Mutating an antibody Fv against an Okeania DUF4351 protein

The target is a DUF4351 domain-containing protein from Okeania, or possibly one domain of it: MKESVIYQEIFQEGEQRAFQVGFERGFERGFQRGFERGFQKGQAKIIVLVLTHSLGIIYEEIEAKIRSLSISQLNELAIAQLNFTFLEDLINWLSESEN

The binder is an antibody Fv, starting from: VH: QITLKESGPTLVKPTQTLTLTCTFSGFSLSDSRGSTSWIRQPPGKALEWLASILAGDFKVYNPSLKSRLTVTKDTSKNQVVLTMTNMDPVDTATYYCARRVSKSSTYWGQGTLVTVSS VL: DIQMTQSPSSLSTSVGDRVTITCRASQDINKHLAWYQQKPGKAPKLLIYDATSLQSGVASRFSGSGSGTDFTFTISSLQPEDVATYFCQQYYSLLYTFGQGTKLEIK

Backbone model:
């Protein structure tokens, strides 16, 4: 009787700890992904704004390519764009990045 | 020196397909940045842009003519090719190819007159 | 599409006169405008880029001004060799468009 109750309490504690560890890992991964996605979206938006002002109309297809770049690629683009003088420079840069 | 030369038929019958070739000298398409455009000018009228091909085979077409136009690049022959389907007498024009490597560096071919007539 | 409206369509004037040609864009194109000269049977020749910048090797009597939607091309003192058709081109978009041109003659 007592041994059976004690056994169930230990088992229930083990389930709660396993759930808590899984929840904490899921939360950390979700927060990290959410922050990176928000940062990437914000970075891409600013880069598109600057490119549009300096180079002219960015086509939907080209804008979509920029918005799909990794944070690292967007950092590279943010620096490379300082040397762009016309739209073809952007398209040349994007084609080289796919390779 | 970068030079461009248009080549192709000078007389085309209505409904036929026109194929024009722009051949580049003084640089290699495989090593070069920029865009190549096809532009036409009917006798005594304004210039009309037709199509452009950029790096990565990115292509842009005049929306009013898009269904009739194809532009391609052959880097092994150092050529850009324009195909325009279903030719009509109103398409009679001088056809130019032009290369833009910067906002201040633009090169034009001499142009080729294409007459569309029965 | 960005429409370019150019005026006048033709102009006849005397050697030494000041020539003014205007180009209006249907929307703001910043400074992404070029001016070309075209002589009969020849390809267009770039004179001015970015609305105001004189191309290398082009005579200083040619100039451009404006930004946004309204642009002006000027020849300060017309010379006999300037007889040609002049036109603007926008490159704010990859869908390039041209003004209809101004035929310049000497009377």
């Amino acid at each position: 009787m007592k041994e059976s109750v004690i056994y169930q309490e230990i088992f229930q504690e083990g389930e709660q700890r396993a759930f808590q560890v899984g929840f904490e890992r899921g939360f950390e991964r979700g927060f990290q992904r959410g922050f990176e996605r928000g940062f990437q979206k914000g970075q891409a938006k600013i880069i598109v704004l600057v490119l549009t002002h300096s180079l002219g109309i960015i086509y939907e297809e080209i804008e979509a390519k920029i918005r799909s770049l990794s944070i690292s690629q967007l950092n590279e683009l943010a620096i490379a764009q300082l040397n762009f003088t016309f739209l073809e420079d952007l398209i040349n840069w994007l084609s080289e990045s796919e390779n | 020196q970068i030079t461009l030369k248009e080549s192709g038929p000078t007389l085309v019958k209505p409904t036929q397909t026109l194929t024009l070739t722009c051949t580049f000298s003084g640089f290699s398409l495989s090593d070069s940045r920029g865009s190549t455009s096809w532009i036409r000018q009917p006798p005594g009228k304004a210039l009309e842009w037709l199509a452009s091909i950029l790096a990565g085979d990115f292509k842009v077409y005049n929306p009013s003519l898009k269904s009739r136009l194809t532009v391609t690049k052959d880097t092994s022959k150092n050529q850009v090719v324009l195909t325009m389907t279903n030719m009509d007498p109103v398409d009679t024009a001088t056809y130019y190819c032009a290369r833009r490597v910067s906002k201040s560096s633009t090169y034009w071919g001499q142009g080729t007159l294409v007459t569309v007539s029965s | 599409d960005i429409q370019m409206t150019q005026s006048p369509s033709s102009l006849s004037t005397s050697v030494g006169d000041r020539v003014t040609i205007t180009c209006r864009a249907s929307q703001d194109i910043n400074k992404h405008l070029a001016w070309y000269q075209q002589k009969p049977g020849k390809a267009p020749k770039l004179l001015i880029y970015d609305a105001t910048s004189l191309q290398s090797g082009v005579a200083s009597r040619f100039s451009g001004s404006g930004s946004g939607t309204d642009f002006t091309f000027t020849i300060s003192s017309l010379q006999p060799e300037d007889v040609a058709t002049y036109f603007c081109q926008q490159y704010y978009s990859l869908l390039y468009t041209f003004g209809q041109g101004t035929k310049l003659e000497i009377k």

The site combines two stretches of helix and loop, roughly T52 to I62 and T85 to E96, where hydrophobic and acidic side chains lie together. Numbering is sequential along each chain. Antibody residues are always marked heavy or light, and unmarked residues are the target's. All structures and binding changes here are computational predictions, not observations.

1. With the starting sequence as the baseline, heavy S102M plus light Q27Y, S93L and L95M sharply lower predicted affinity. In the parent, light S93 in CDR-L3 rests against I57 and hydrogen-bonds to Y59, which light L95 also contacts; the other two positions are peripheral. Leucine cannot make that hydrogen bond, but the variant has no reliable pose to show the cause.

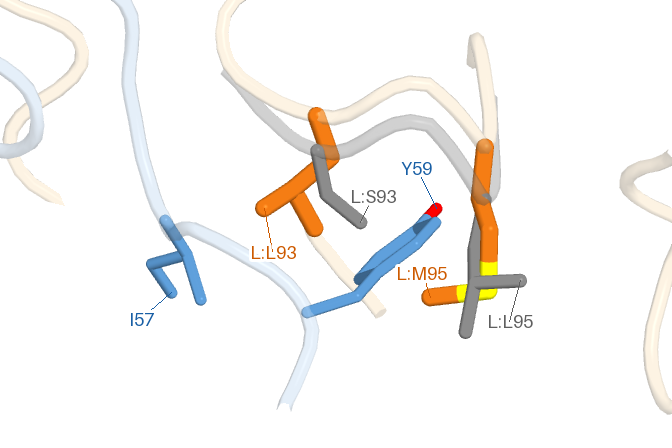
Light S93L and L95M near target I57 and Y59, with old side chains gray, new ones orange and target residues blue. The close-ups each come from a single predicted structure, whose polar contacts are dashed; the text goes by what most predictions agree on, which may be fewer bonds.

2. With light N30M and S93T in place, predicted binding falls steeply. Light N30 in CDR-L1 hydrogen-bonds to the H53 backbone, a role methionine is unlikely to fill, while threonine keeps the hydroxyl of light S93 but adds a branch. The modelled complex is too uncertain to say which matters.

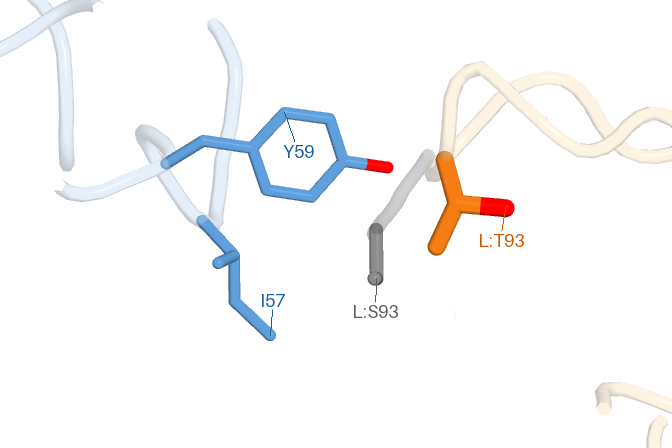
Light S93T beside target I57 and Y59.

3. Heavy R33Y with V101T appears inconsequential for predicted binding, and the parent sequence stays. In CDR-H1, tyrosine trades arginine's salt bridge with E96 for a hydrogen bond to D89 and still lies against N92, plausibly an even exchange. Heavy position 101 makes no lasting contact either way.

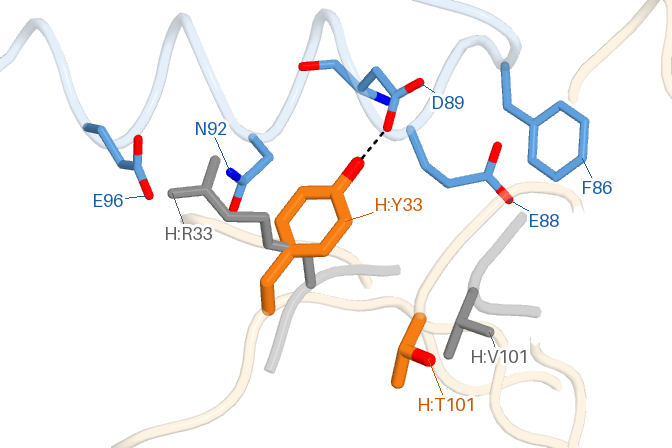
Heavy R33Y and V101T with target D89, N92 and E96.

4. According to the prediction, heavy K103S and light Q27R make the antibody better at holding the target, and both are carried forward. In CDR-H3, lysine merely leans on T85, whereas serine hydrogen-bonds to it and contacts F86. Light Y91 also gains packing against F86. Light position 27 only grazes I57 before and after, so the heavy mutation is the likelier contributor, though it is not isolated.

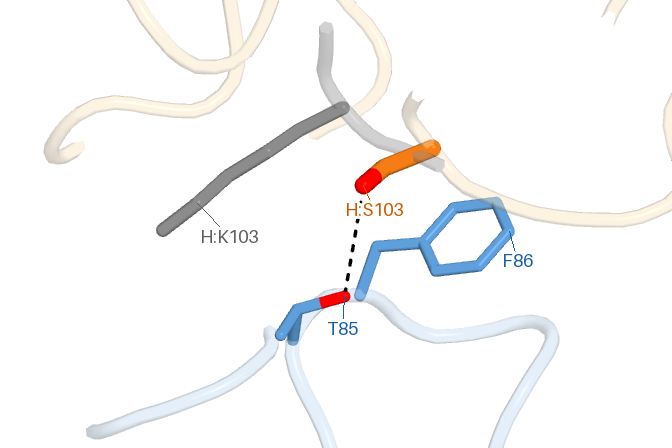
Heavy K103S beside target T85 and F86.

5. Relative to the parent sequence, heavy L54Y with light H32F and L94I is predicted to favor complex formation, giving a new parent. Light F32 gives up histidine's hydrogen bond to the S54 backbone but covers G56 as well as L55, suggesting that a nonpolar ring suits this patch. Heavy Y54 retains the contacts with E88 and I91, and light I94 those with Y59 and L87. Elsewhere, heavy R100 gains a salt bridge to E88 while heavy R33 loses its bridge to E96.

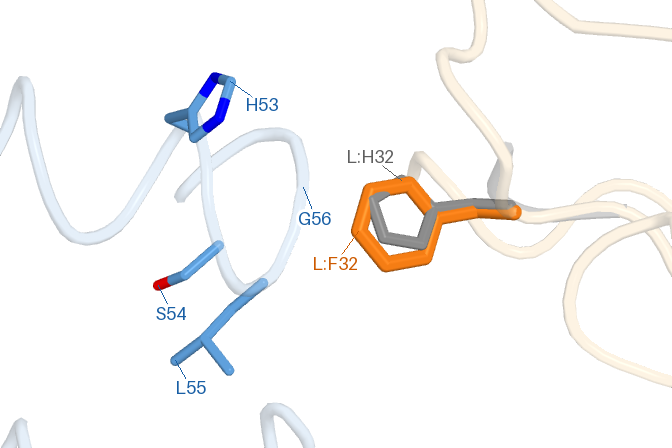
Light H32F near target S54, L55 and G56, with the old binder superposed on the new pose.

6. Against that parent, heavy S32K and S103R with light R27Q and Y92W raise predicted affinity, and all four are kept. Heavy S103 by now only brushes T85 and F86; arginine hydrogen-bonds to the backbones of S54 and T85, spanning both stretches of the site. Light W92 preserves tyrosine's packing on G56 and I57 and its main-chain hydrogen bond to I57, and the larger ring also reaches T52. Either could explain the gain, since the other two positions remain marginal.

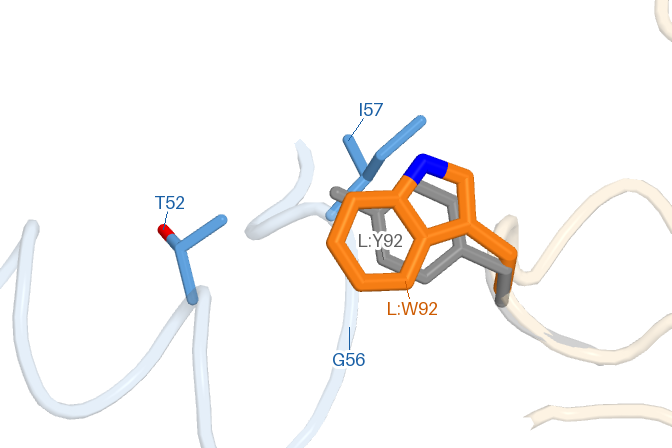
Light Y92W beside target T52, G56 and I57.

7. With heavy R100Y and light S93G in place, computed binding drops sharply. Heavy R100 lies against F86 and pairs with E88, whereas light S93 now only skims I57. Losing the positive charge is a reasonable suspect, but there is no dependable pose to check.

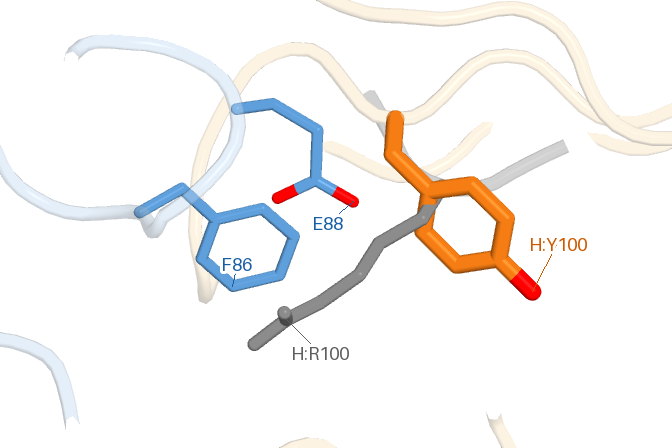
Heavy R100Y beside target F86 and E88.

8. Heavy R103K with light F32H, W92Y and I94G appears strongly detrimental to predicted binding. Three positions revert to their starting residues, and glycine removes most of the packing on Y59 and L87. Heavy K103 contacts F86 but loses arginine's backbone hydrogen bonds. Light H32 and Y92 make new ones, apparently without compensating.

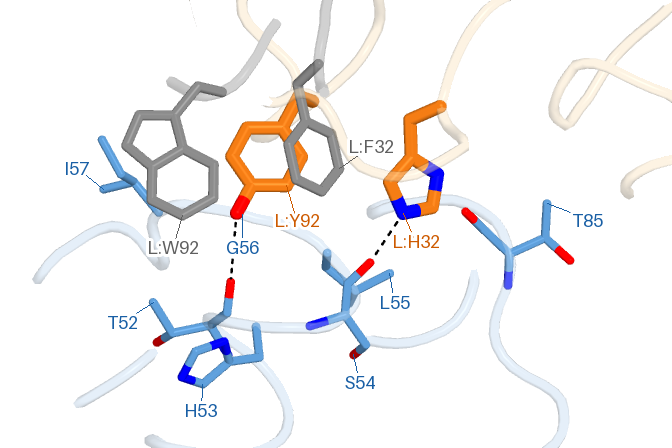
Light W92Y and F32H with target T52 through I57 and T85.

9. In the prediction, heavy R100K and S102G leave the antibody much worse at holding the target. Lysine keeps the E88 salt bridge but loses the packing on F86, glycine gives up a faint contact with the same ring, and the pose shifts. Charge alone may therefore be insufficient at heavy position 100, although glycine could also loosen the loop.

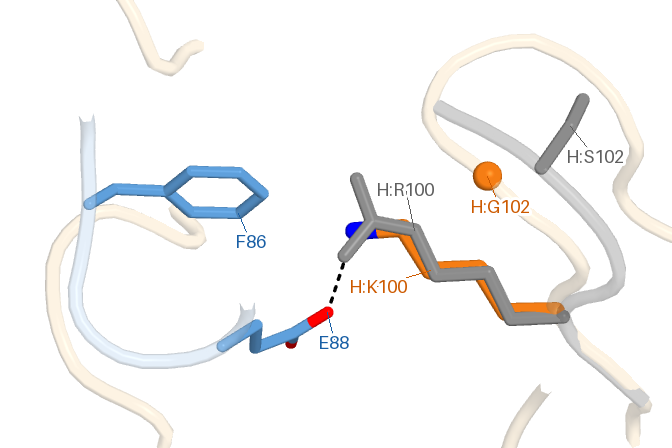
Heavy R100K and S102G near target F86 and E88, with the old binder superposed on the new pose.

10. Relative to the parent sequence, heavy S35T and G56E seem to strongly disfavor the modelled complex. Threonine keeps serine's hydrogen bond to E88 but not its packing. The glutamate in CDR-H2 settles against S95, bringing negative charge toward an already acidic helix. Heavy R33 also loses the contacts it makes in the parent with T85, F86 and D89, so the cost may be partly indirect.

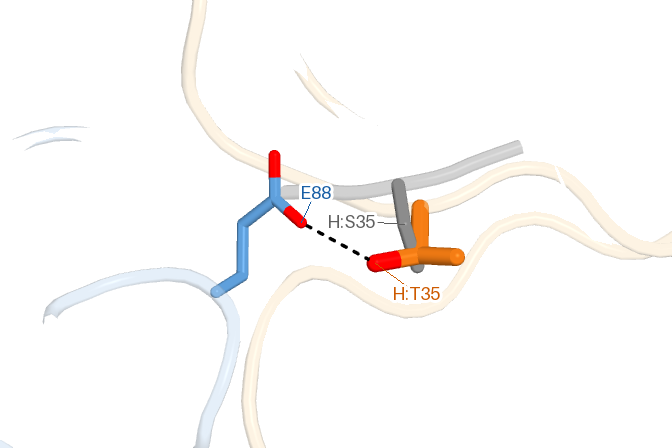
Heavy S35T beside target E88.

11. With the parent as baseline, heavy R103Q and light W92S lower predicted affinity. Glutamine fails to link the S54 and T85 backbones. Serine retains the main-chain hydrogen bond to I57, which needs no particular side chain, but loses the ring's packing. This supports a role for one or both of the larger residues.

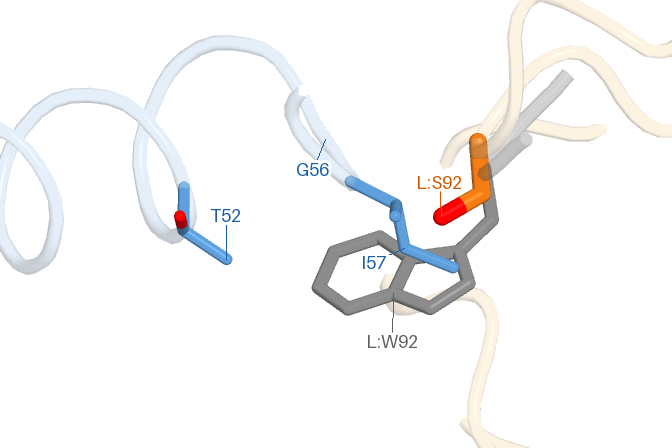
Light W92S beside target T52, G56 and I57.

12. With heavy S35R, G56Y, R100W and V101E in place, predicted binding falls a long way. Heavy R35 forms a salt bridge with E88, and heavy Y56 gains contacts with N92, S95 and E96. However, heavy W100 lacks arginine's salt bridge and, like heavy E101, hardly reaches F86. The added contacts may simply not make up for losing heavy R100.

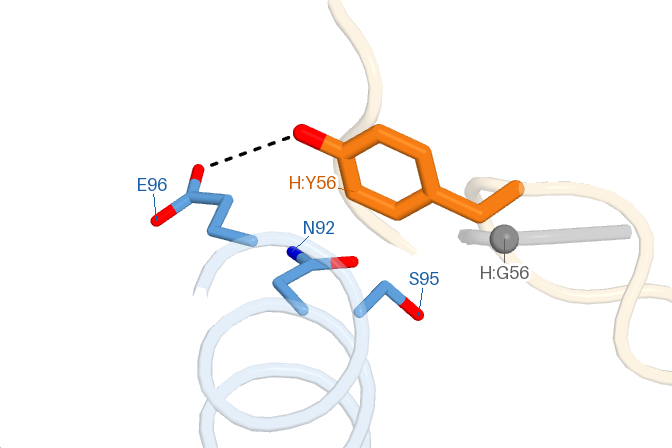
Heavy G56Y beside target N92, S95 and E96.

13. Heavy S35R with A55T appears highly detrimental to computed binding. Arginine scarcely meets E88, where serine made a hydrogen bond, and threonine loses alanine's contact with N92. The pose moves, and heavy R33 switches from D89 to E96. Both positions may have room only for small residues.

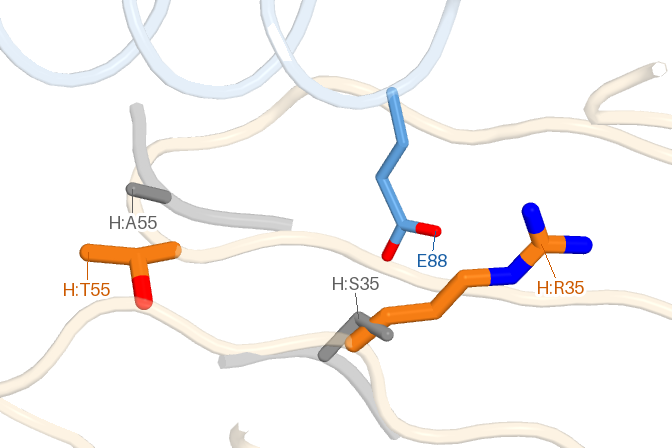
Heavy A55T and S35R with target E88, the old binder superposed on the new pose.

14. Heavy R33Y, G56D, V60I and R100Q are predicted to make the antibody far worse at holding the target. They remove the arginines paired with D89 and E88, add an acid near S95 and enlarge a side chain against Y59. Poorer charge complementarity is plausible, but no trustworthy pose emerges to support it.

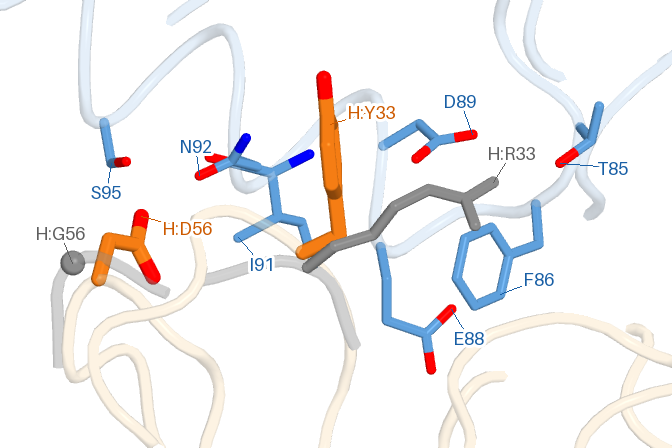
Heavy R33Y and G56D near target T85, F86, D89 and S95, with the variant superposed on the earlier pose.

15. Relative to the parent sequence, light F32R, W92L and S93D are expected to disfavor complex formation. Light R32 hydrogen-bonds to the H53 and S54 backbones, and light L92 and D93 both contact I57. But the aromatic cover over T52 and G56 is gone, and heavy R103 loses its bond to S54, which together may outweigh the gains.

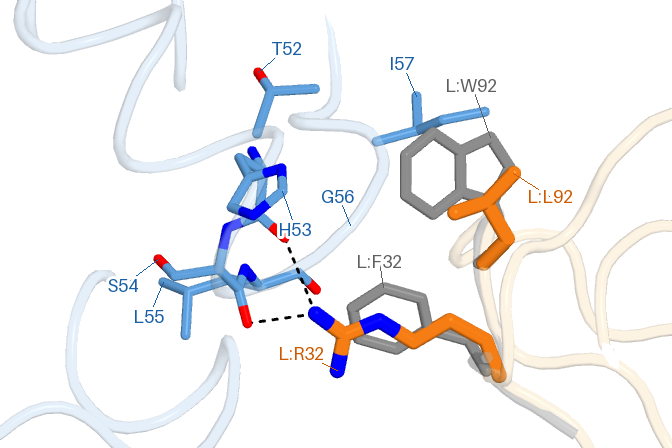
Light F32R and W92L beside target T52 through I57.

The best design overall is variant 6: VH: QITLKESGPTLVKPTQTLTLTCTFSGFSLSDKRGSTSWIRQPPGKALEWLASIYAGDFKVYNPSLKSRLTVTKDTSKNQVVLTMTNMDPVDTATYYCARRVSRSSTYWGQGTLVTVSS VL: DIQMTQSPSSLSTSVGDRVTITCRASQDINKFLAWYQQKPGKAPKLLIYDATSLQSGVASRFSGSGSGTDFTFTISSLQPEDVATYFCQQYWSILYTFGQGTKLEIK

It carries heavy S32K, L54Y and K103R and light H32F, Y92W and L94I, with light position 27 back at glutamine. Its predicted binding is far better than that of the starting sequence, with moderate confidence in the modelled interface.

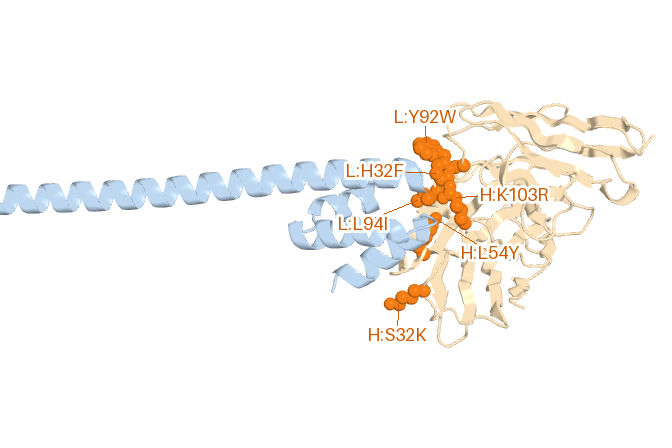
The final complex, with the target pale blue, the binder pale orange and side chains that differ from the start as orange spheres.

For this target, the predictions favor arginine at heavy 100, to engage both F86 and E88, and at heavy 103, to link the S54 and T85 backbones. They favor aromatic rings over T52 to I57, as light F32 and W92 provide, and hydrophobic packing around Y59, L87 and I91, supplied by light I94 and heavy Y54, F58 and V60. Small residues seem to suit heavy 35 and 55, with serine hydrogen-bonding to E88 and alanine against N92. The changes to avoid are replacing either CDR-H3 arginine, trimming light W92 or I94, enlarging those small residues, and adding acid at heavy 56. Every variant altering light S93 also fares worse. Because the mutations always come in groups, each of these preferences remains an inference.